# Minibinder variants against a Bradyrhizobium lytic transglycosylase domain-containing protein

The target was a lytic transglycosylase domain-containing protein from an unclassified Bradyrhizobium.

Target sequence: MSFFEGTASAQNVSRENPVERFGALITEASDRFAVPARWIRAVMKIESGGERCATSPRGALGLMQLMPGTWVELSARYGLGLDPFDARDNILAGTAYLKEMHDRFGSAGFLAAYHAGPRRYEQHLVTGKPLPSETTAYVAAVTPLLDNEQGEHAAADGRRALPWREAPLFVDRAGAR

Starting binder: MDDDDDFDDDDDDDASLKVMIKELEKLAKMLKKATNPKEKLKILKLMKIYIDILIERLKKKKQ

In silico complex, binder last:
Amino acid sequence: MSFFEGTASAQNVSRENPVERFGALITEASDRFAVPARWIRAVMKIESGGERCATSPRGALGLMQLMPGTWVELSARYGLGLDPFDARDNILAGTAYLKEMHDRFGSAGFLAAYHAGPRRYEQHLVTGKPLPSETTAYVAAVTPLLDNEQGEHAAADGRRALPWREAPLFVDRAGAR
Amino acid sequence: MDDDDDFDDDDDDDASLKVMIKELEKLAKMLKKATNPKEKLKILKLMKIYIDILIERLKKKKQ
């Protein structure tokens, strides 16, 4: 059943290329936050499969699966609109959140922090409490997509073998960080 | 179980509901602290989205 206010339109969309439909918006977010576009696509694919109105059992919302409190903070901080299901604003907020998690926890921790929340991830680092199995599975699903995008097999050569080496999140372009 | 099944019992579905209710309470507290109308409106619209999701899930389980 796909009956939410304003979500009835989600079933109109063919599934032939869900994440690719957002390519221009992903490029915009990548440029704004200095996050590689392929990282945004990888996270979106695993989080929502490209479903704009996706809602998880615990209430994460939209393409990048943001919890409401996190959305309120990010949308205020980055000047975004009111609707967490707006594709542009959800992608911008989720991309900003990826950058914040990468700045705070580094290459080894940012995906786990994104999925479980920075507080739960920090608790894991400090106390050794195991991460939820869903978070561990999420990290395992996303990580290979970051290192080498699935549709690209031409990186045998050149600098594209490791996305984070080629375009690290913390490169200061516009004073990020 | 795998799912689709219903429930869960009180295990998963009830835990998910509790998480969403707790998040709604957090939004209400944020609303009380908000000082300008734009922030209040953003939070109210988000609470409405969340309430609508919860209502829809309860309807599906009862059918």

All structures and binding effects here were computed, not measured, and may be mistaken.

## 1. Y50T

The predicted interaction with the target benefited from Y50T. In the binder's second helix, Tyr50 had hydrogen-bonded to the backbone of target Arg58 and Gly59 and rested against Gly59, Leu61 and Pro68. Thr50 only grazed Pro68, and the binder shifted: its Met30 reached target Glu73, its Ile49 left target Pro84, and its Arg57 lost a hydrogen bond to the backbone of target Ser56. The lost contacts did not explain the gain, though removing the bulky ring may have let the helices settle better. The change was carried forward.

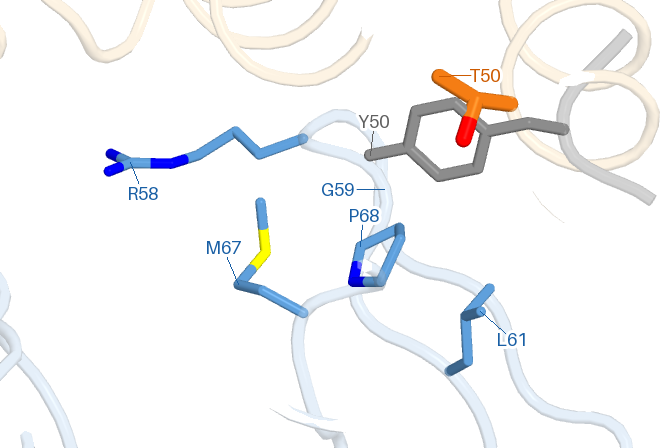
Y50T, with the old side chain in gray, the new one in orange, and target Arg58, Gly59, Leu61, Met67 and Pro68 in blue. In every panel, a dashed line is a polar contact in that particular model; some don't hold up in repeat predictions, and the text doesn't count them.

## 2. D10G/V19A

With D10G/V19A in place, predicted binding stayed about level with the best design so far. Asp10, in the binder's N-terminal loop, had brushed target Arg58, while Gly10 made no lasting contact. In the first helix, Ala19 lay against Arg58 as valine had, suggesting that a small side chain sufficed. The pair was not kept.

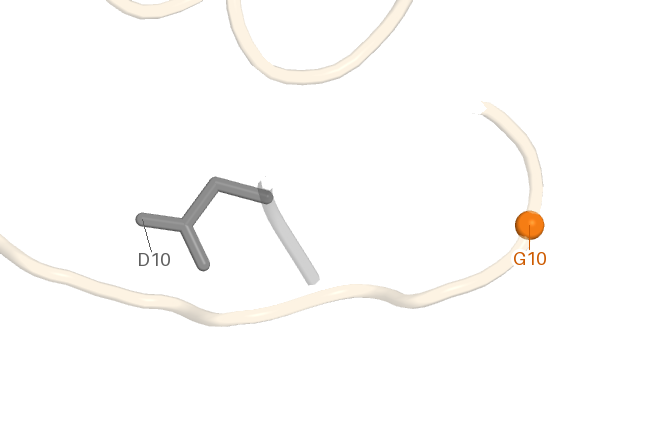
D10G, with the old binder laid onto the new pose and no target residue close enough to draw.

## 3. E23Q

Judged against the best design so far, E23Q greatly diminished predicted binding and was dropped. Like glutamate, Gln23 in the binder's first helix lay against target Met67 and Pro68 and hydrogen-bonded to the Gly69 backbone. Binder Ile43 lost contact with target Val72, which hardly explained so large a loss. A charged carboxylate may have been a better partner for the backbone NH than a neutral amide.

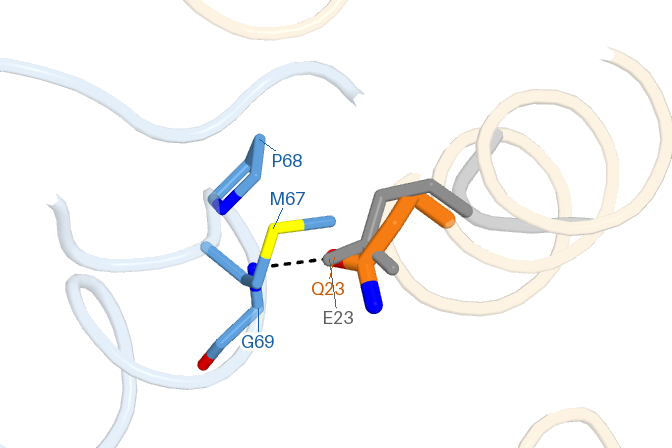
E23Q beside target Met67, Pro68 and Gly69.

## 4. M1P/K42V

The M1P/K42V form was predicted to perform worse than the best design so far and was set aside. In the binder's second helix, Val42 kept lysine's contact with target Leu82 but could not replace its hydrogen bond to Ser75. At the N-terminus, Pro1 lost methionine's faint contact with target Arg119. The missing hydrogen bond seemed the likelier cause, although this variant did not separate the changes.

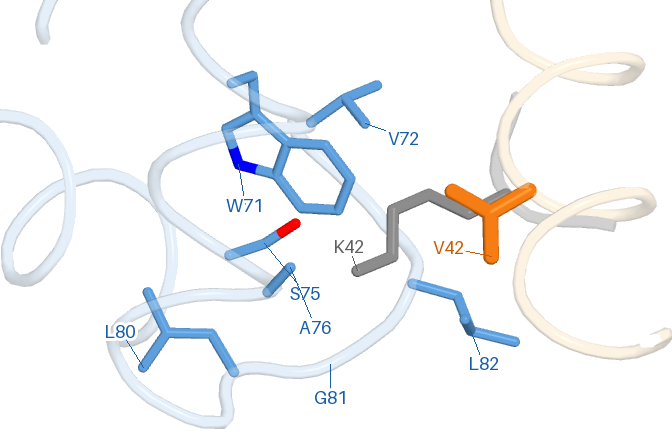
K42V near target Val72, Ser75 and Leu82.

## 5. V19A/M20L

The binder bearing V19A/M20L was predicted to engage the target more tightly than the best design so far. Both first-helix positions stayed against target Arg58, while Leu20 gave up methionine's contact with target Gly59. The less flexible leucine may have suited the aliphatic stretch of the arginine, but the contacts offered no clear explanation, and neither change could be credited alone. Both were carried forward alongside Y50T.

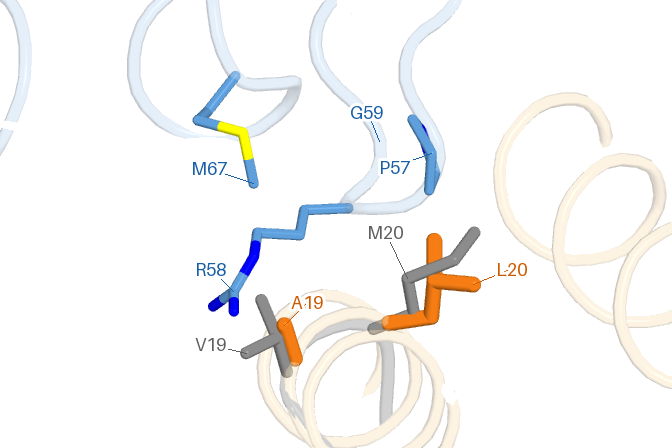
V19A/M20L beside target Pro57, Arg58, Gly59 and Met67.

## 6. E23L

With E23L installed, the design was expected to be a far inferior binder and was discarded. Binder Glu23 had contacted target Met67 and Pro68 and hydrogen-bonded to the Gly69 backbone, whereas the variant could not be placed reliably. Leucine's side chain cannot form that bond. Together with E23Q, this suggested that the site needed the carboxylate itself.

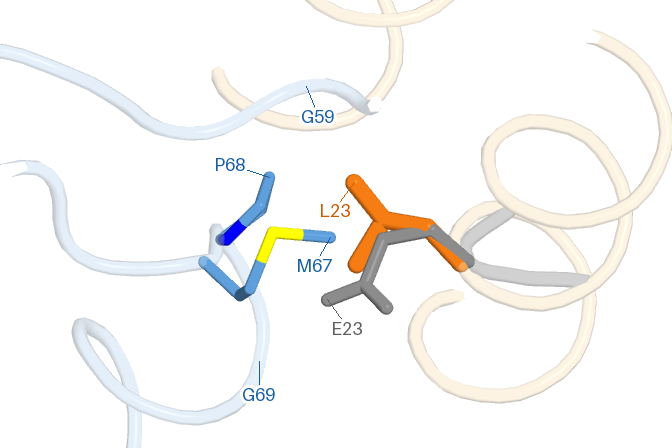
E23L laid onto the earlier design's pose, near target Gly59, Met67, Pro68 and Gly69.

## 7. D4Y

The modelled interaction was essentially unaffected by D4Y. Asp4 in the binder's loop had lightly touched target Lys129, and tyrosine found no stable partner. That marginal pairing of opposite charges apparently mattered little. The change was not kept.

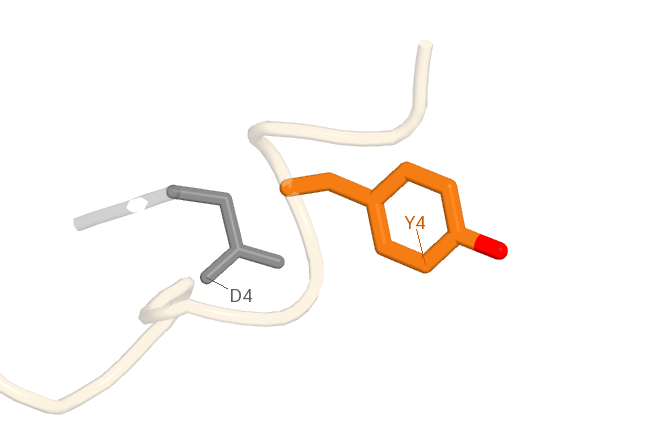
D4Y, with the old binder laid onto the new pose and no target residue near enough to show.

## 8. L27F

With L27F in place, the binder was predicted to bind far worse than the best design so far. Leu27 in its first helix had rested on target Pro68, and phenylalanine left the binding pose uncertain. Since both residues are hydrophobic, the larger, rigid ring probably did not fit. Leucine was retained.

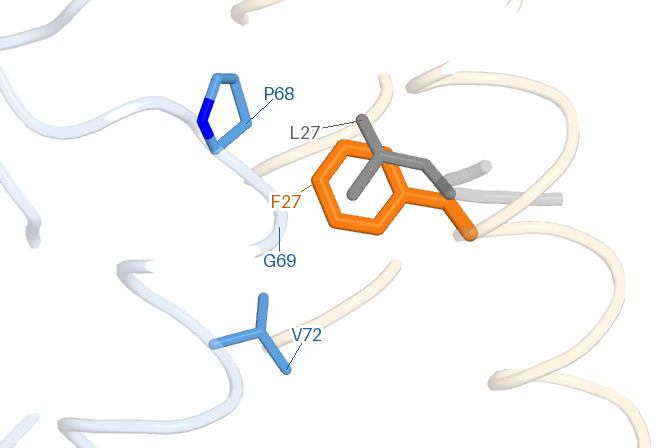
L27F near target Pro68, Gly69 and Val72.

## 9. M1P

Compared with the best design so far, M1P made no appreciable difference to computed binding and was not adopted. Neither methionine nor proline at the binder's N-terminus held on to the target. This pointed to K42V as the source of the loss in variant 4.

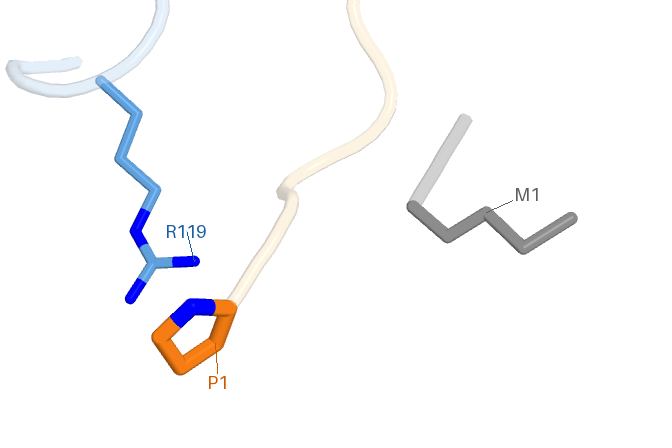
M1P near target Arg119, with the old binder laid onto the new pose.

## 10. D2L

The D2L form performed on a par with the best design so far in the predictions. Asp2 in the binder's loop had no persistent partner, while Leu2 lay against target Arg58 and His115 and formed a backbone-to-backbone hydrogen bond with His115. The cost of ordering a flexible tail may have offset these additions. The change was left out.

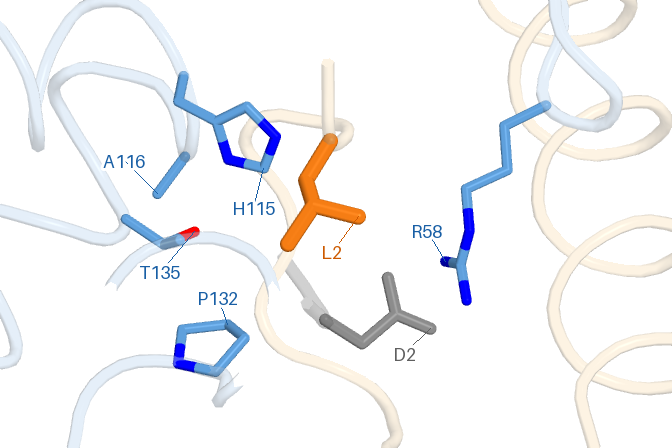
D2L near target Arg58, His115 and Pro132, with the old binder laid onto the new pose.

## 11. D6E

The binder bearing D6E was modelled as engaging the target about as tightly as the best design so far. The change lengthened a loop side chain while preserving its charge, and neither version made lasting contact with the target. Aspartate stayed.

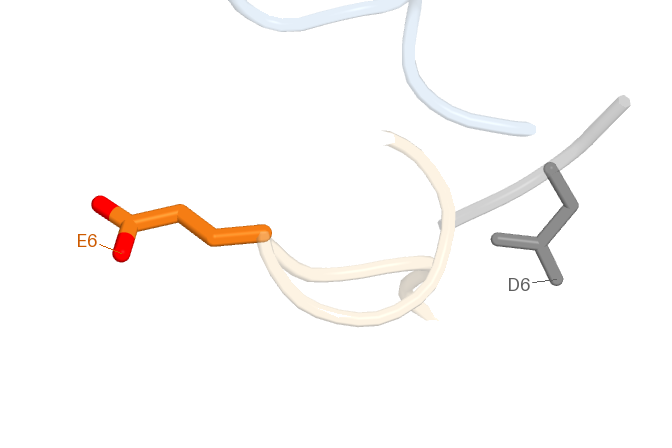
D6E, with the old binder laid onto the new pose and no target residue within drawing range.

## 12. D10G

With D10G installed, the design was expected to be an equivalent binder, and it was not taken forward. Neither residue at this binder loop position engaged the target steadily. Read with variant 2, this suggested that V19A did little by itself and that the gain in variant 5 came from M20L or from the combination.

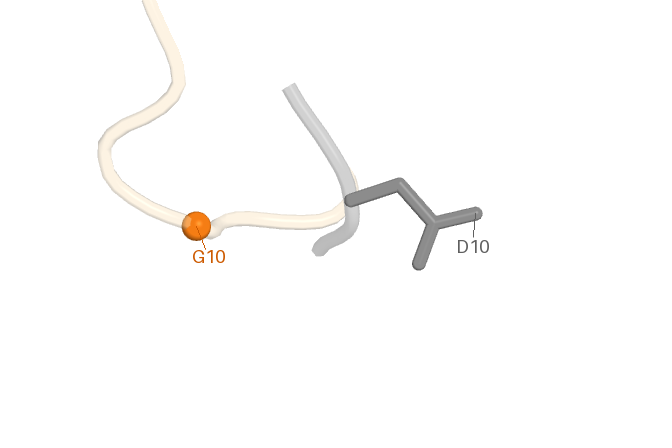
D10G, with the old binder laid onto the new pose and no target residue close enough to appear.

## 13. M1P/I53F

The predicted interaction suffered greatly with M1P/I53F, and the pair was dropped. In the binder's second helix, Phe53 kept isoleucine's contacts with target Thr55 and Gly59 and added Leu61. However, binder Ile49 lost target Leu61 and Phe85, and binder Arg57 lost target Pro57. Because M1P alone had been neutral, the ring was the likely cause, perhaps by pushing its neighbours off the surface.

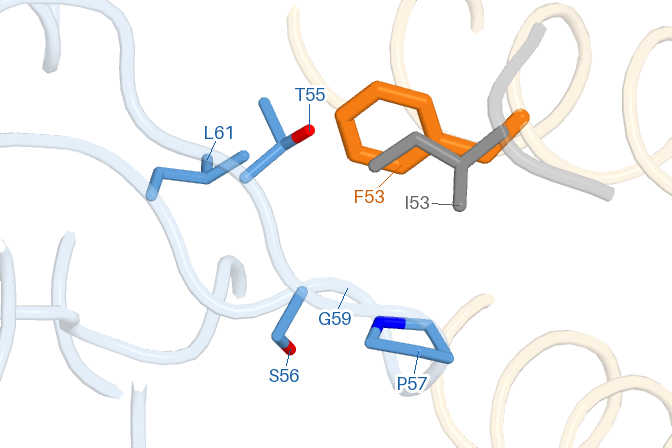
I53F beside target Thr55, Pro57, Gly59 and Leu61.

## 14. D8P

With D8P in place, predicted binding was much the same as for the best design so far. Asp8 in the binder's loop had sat near the similarly charged target Glu134, while Pro8 skimmed target Arg58 and Glu134. Any repulsion it relieved was presumably weak. The change was not kept.

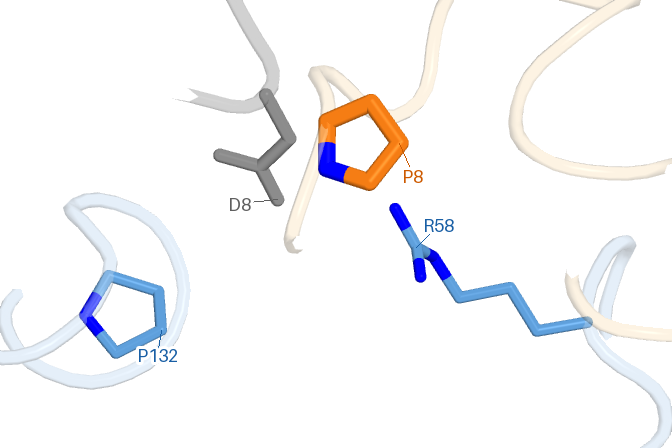
D8P near target Arg58 and Pro132.

## 15. D8G/L27K

Judged against the best design so far, D8G/L27K sharply reduced predicted binding and was discarded. It removed the binder's negative charge near target Glu134 and replaced the leucine that had covered target Pro68, and no dependable pose emerged. As position 8 had tolerated proline, a charged lysine at the hydrophobic contact was the likelier problem, though it was not tested alone.

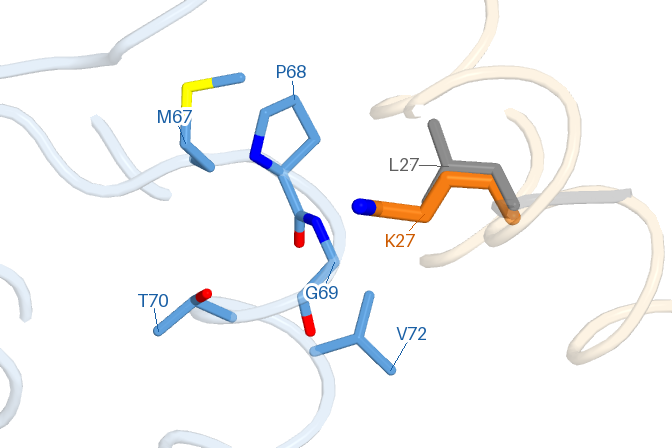
L27K laid onto the earlier design's pose, near target Met67, Pro68, Gly69 and Val72.

## 16. L46M/I53F

The L46M/I53F form was computed to perform worse than the best design so far and was not kept. In the binder's second helix, Met46 retained leucine's contacts with target Pro68, Trp71 and Pro84 and added Val72. The pose shifted, and binder Phe53 again reached target Leu61 while binder Ile49 lost Leu61 and Phe85. The setback was smaller than in variant 13, so methionine may have partly accommodated the ring, but its effect alone remained unknown.

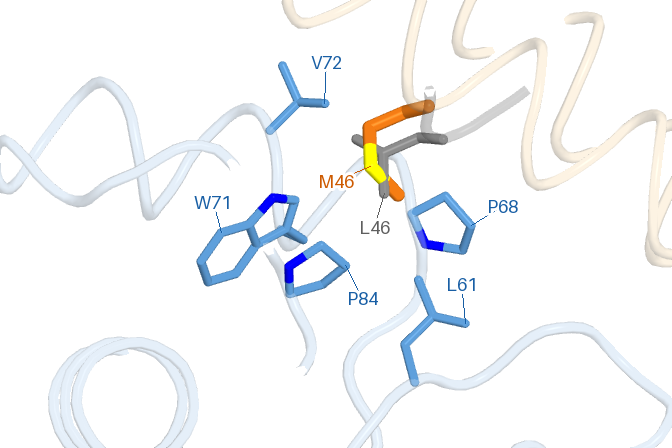
L46M among target Leu61, Pro68, Trp71, Val72 and Pro84.

## 17. R57K

The binder bearing R57K was predicted to hold the target about as tightly as the best design so far. Arg57 in the binder's second helix had leaned on target Pro57, which the shorter lysine only just reached. Close packing there seemed dispensable, at least with the positive charge preserved. Arginine stayed.

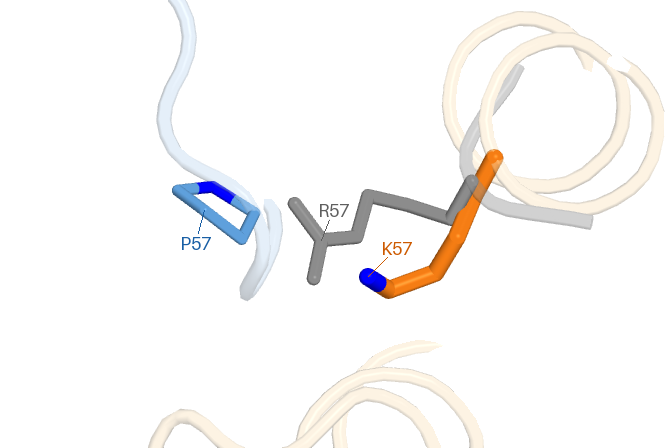
R57K beside target Pro57.

## 18. D3H

With D3H installed, the design was expected to bind comparably, and it was not adopted. Asp3 in the binder's loop had made glancing contact with target Arg119, Arg120 and Lys129, and histidine brushed only Arg120. Attraction to this basic patch apparently contributed little.

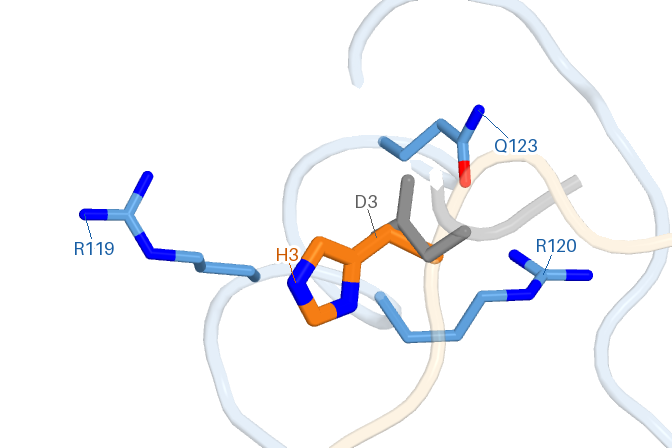
D3H near target Arg119, Arg120 and Gln123.

## 19. L27Y

The modelled interaction suffered severely with L27Y, which was dropped. Where binder Leu27 had sat against target Pro68, tyrosine gave no trustworthy placement of the binder. As with phenylalanine and lysine, the result suggested a need for a compact aliphatic side chain.

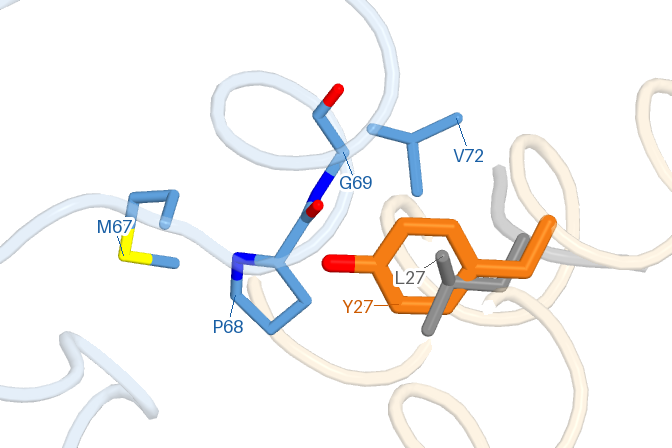
L27Y laid onto the earlier design's pose, near target Met67, Pro68, Gly69 and Val72.

## The final design

The best design overall was variant 5, which carried V19A/M20L/Y50T. It was predicted to bind better than the starting binder, and its interface was modelled with confidence.

Final binder: MDDDDDFDDDDDDDASLKALIKELEKLAKMLKKATNPKEKLKILKLMKITIDILIERLKKKKQ

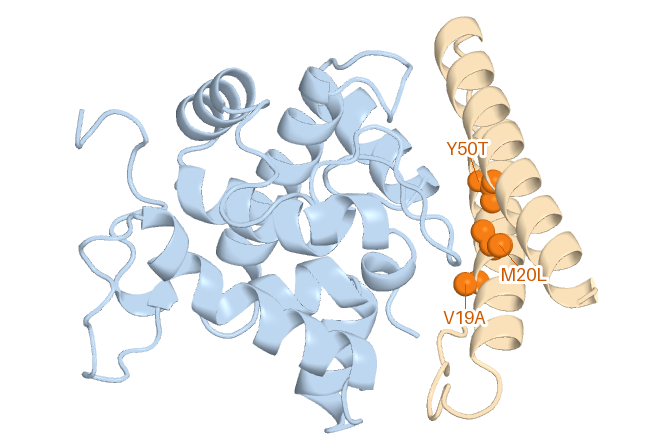
The final complex, with the target in pale blue, the binder in pale orange and the V19A/M20L/Y50T side chains as orange spheres.

## What the target wanted from a binder

Above all, the predictions favored a close fit around target Pro68 and Gly69. Binder position 23 called for glutamate, hydrogen-bonded to the Gly69 backbone, and position 27 for leucine against Pro68. Every variant that altered either was predicted to bind far worse.

Along the binder's second helix, they favored a hydrogen-bonding lysine at 42 for target Ser75, threonine over tyrosine at 50, and isoleucine over phenylalanine at 53. Binder Met30, Ile43, Leu46 and Ile49 supplied hydrophobic contact across target Leu61, Trp71, Val72, Pro84 and Phe85. In the first helix, the pairing of Ala19 and Leu20 suited target Arg58.

The changes to avoid were loss of the carboxylate at binder position 23, aromatic rings at 27 or 53, and probably lysine at 27 or valine at 42. Changes confined to the acidic N-terminal loop left predicted binding about the same, even when they added contacts.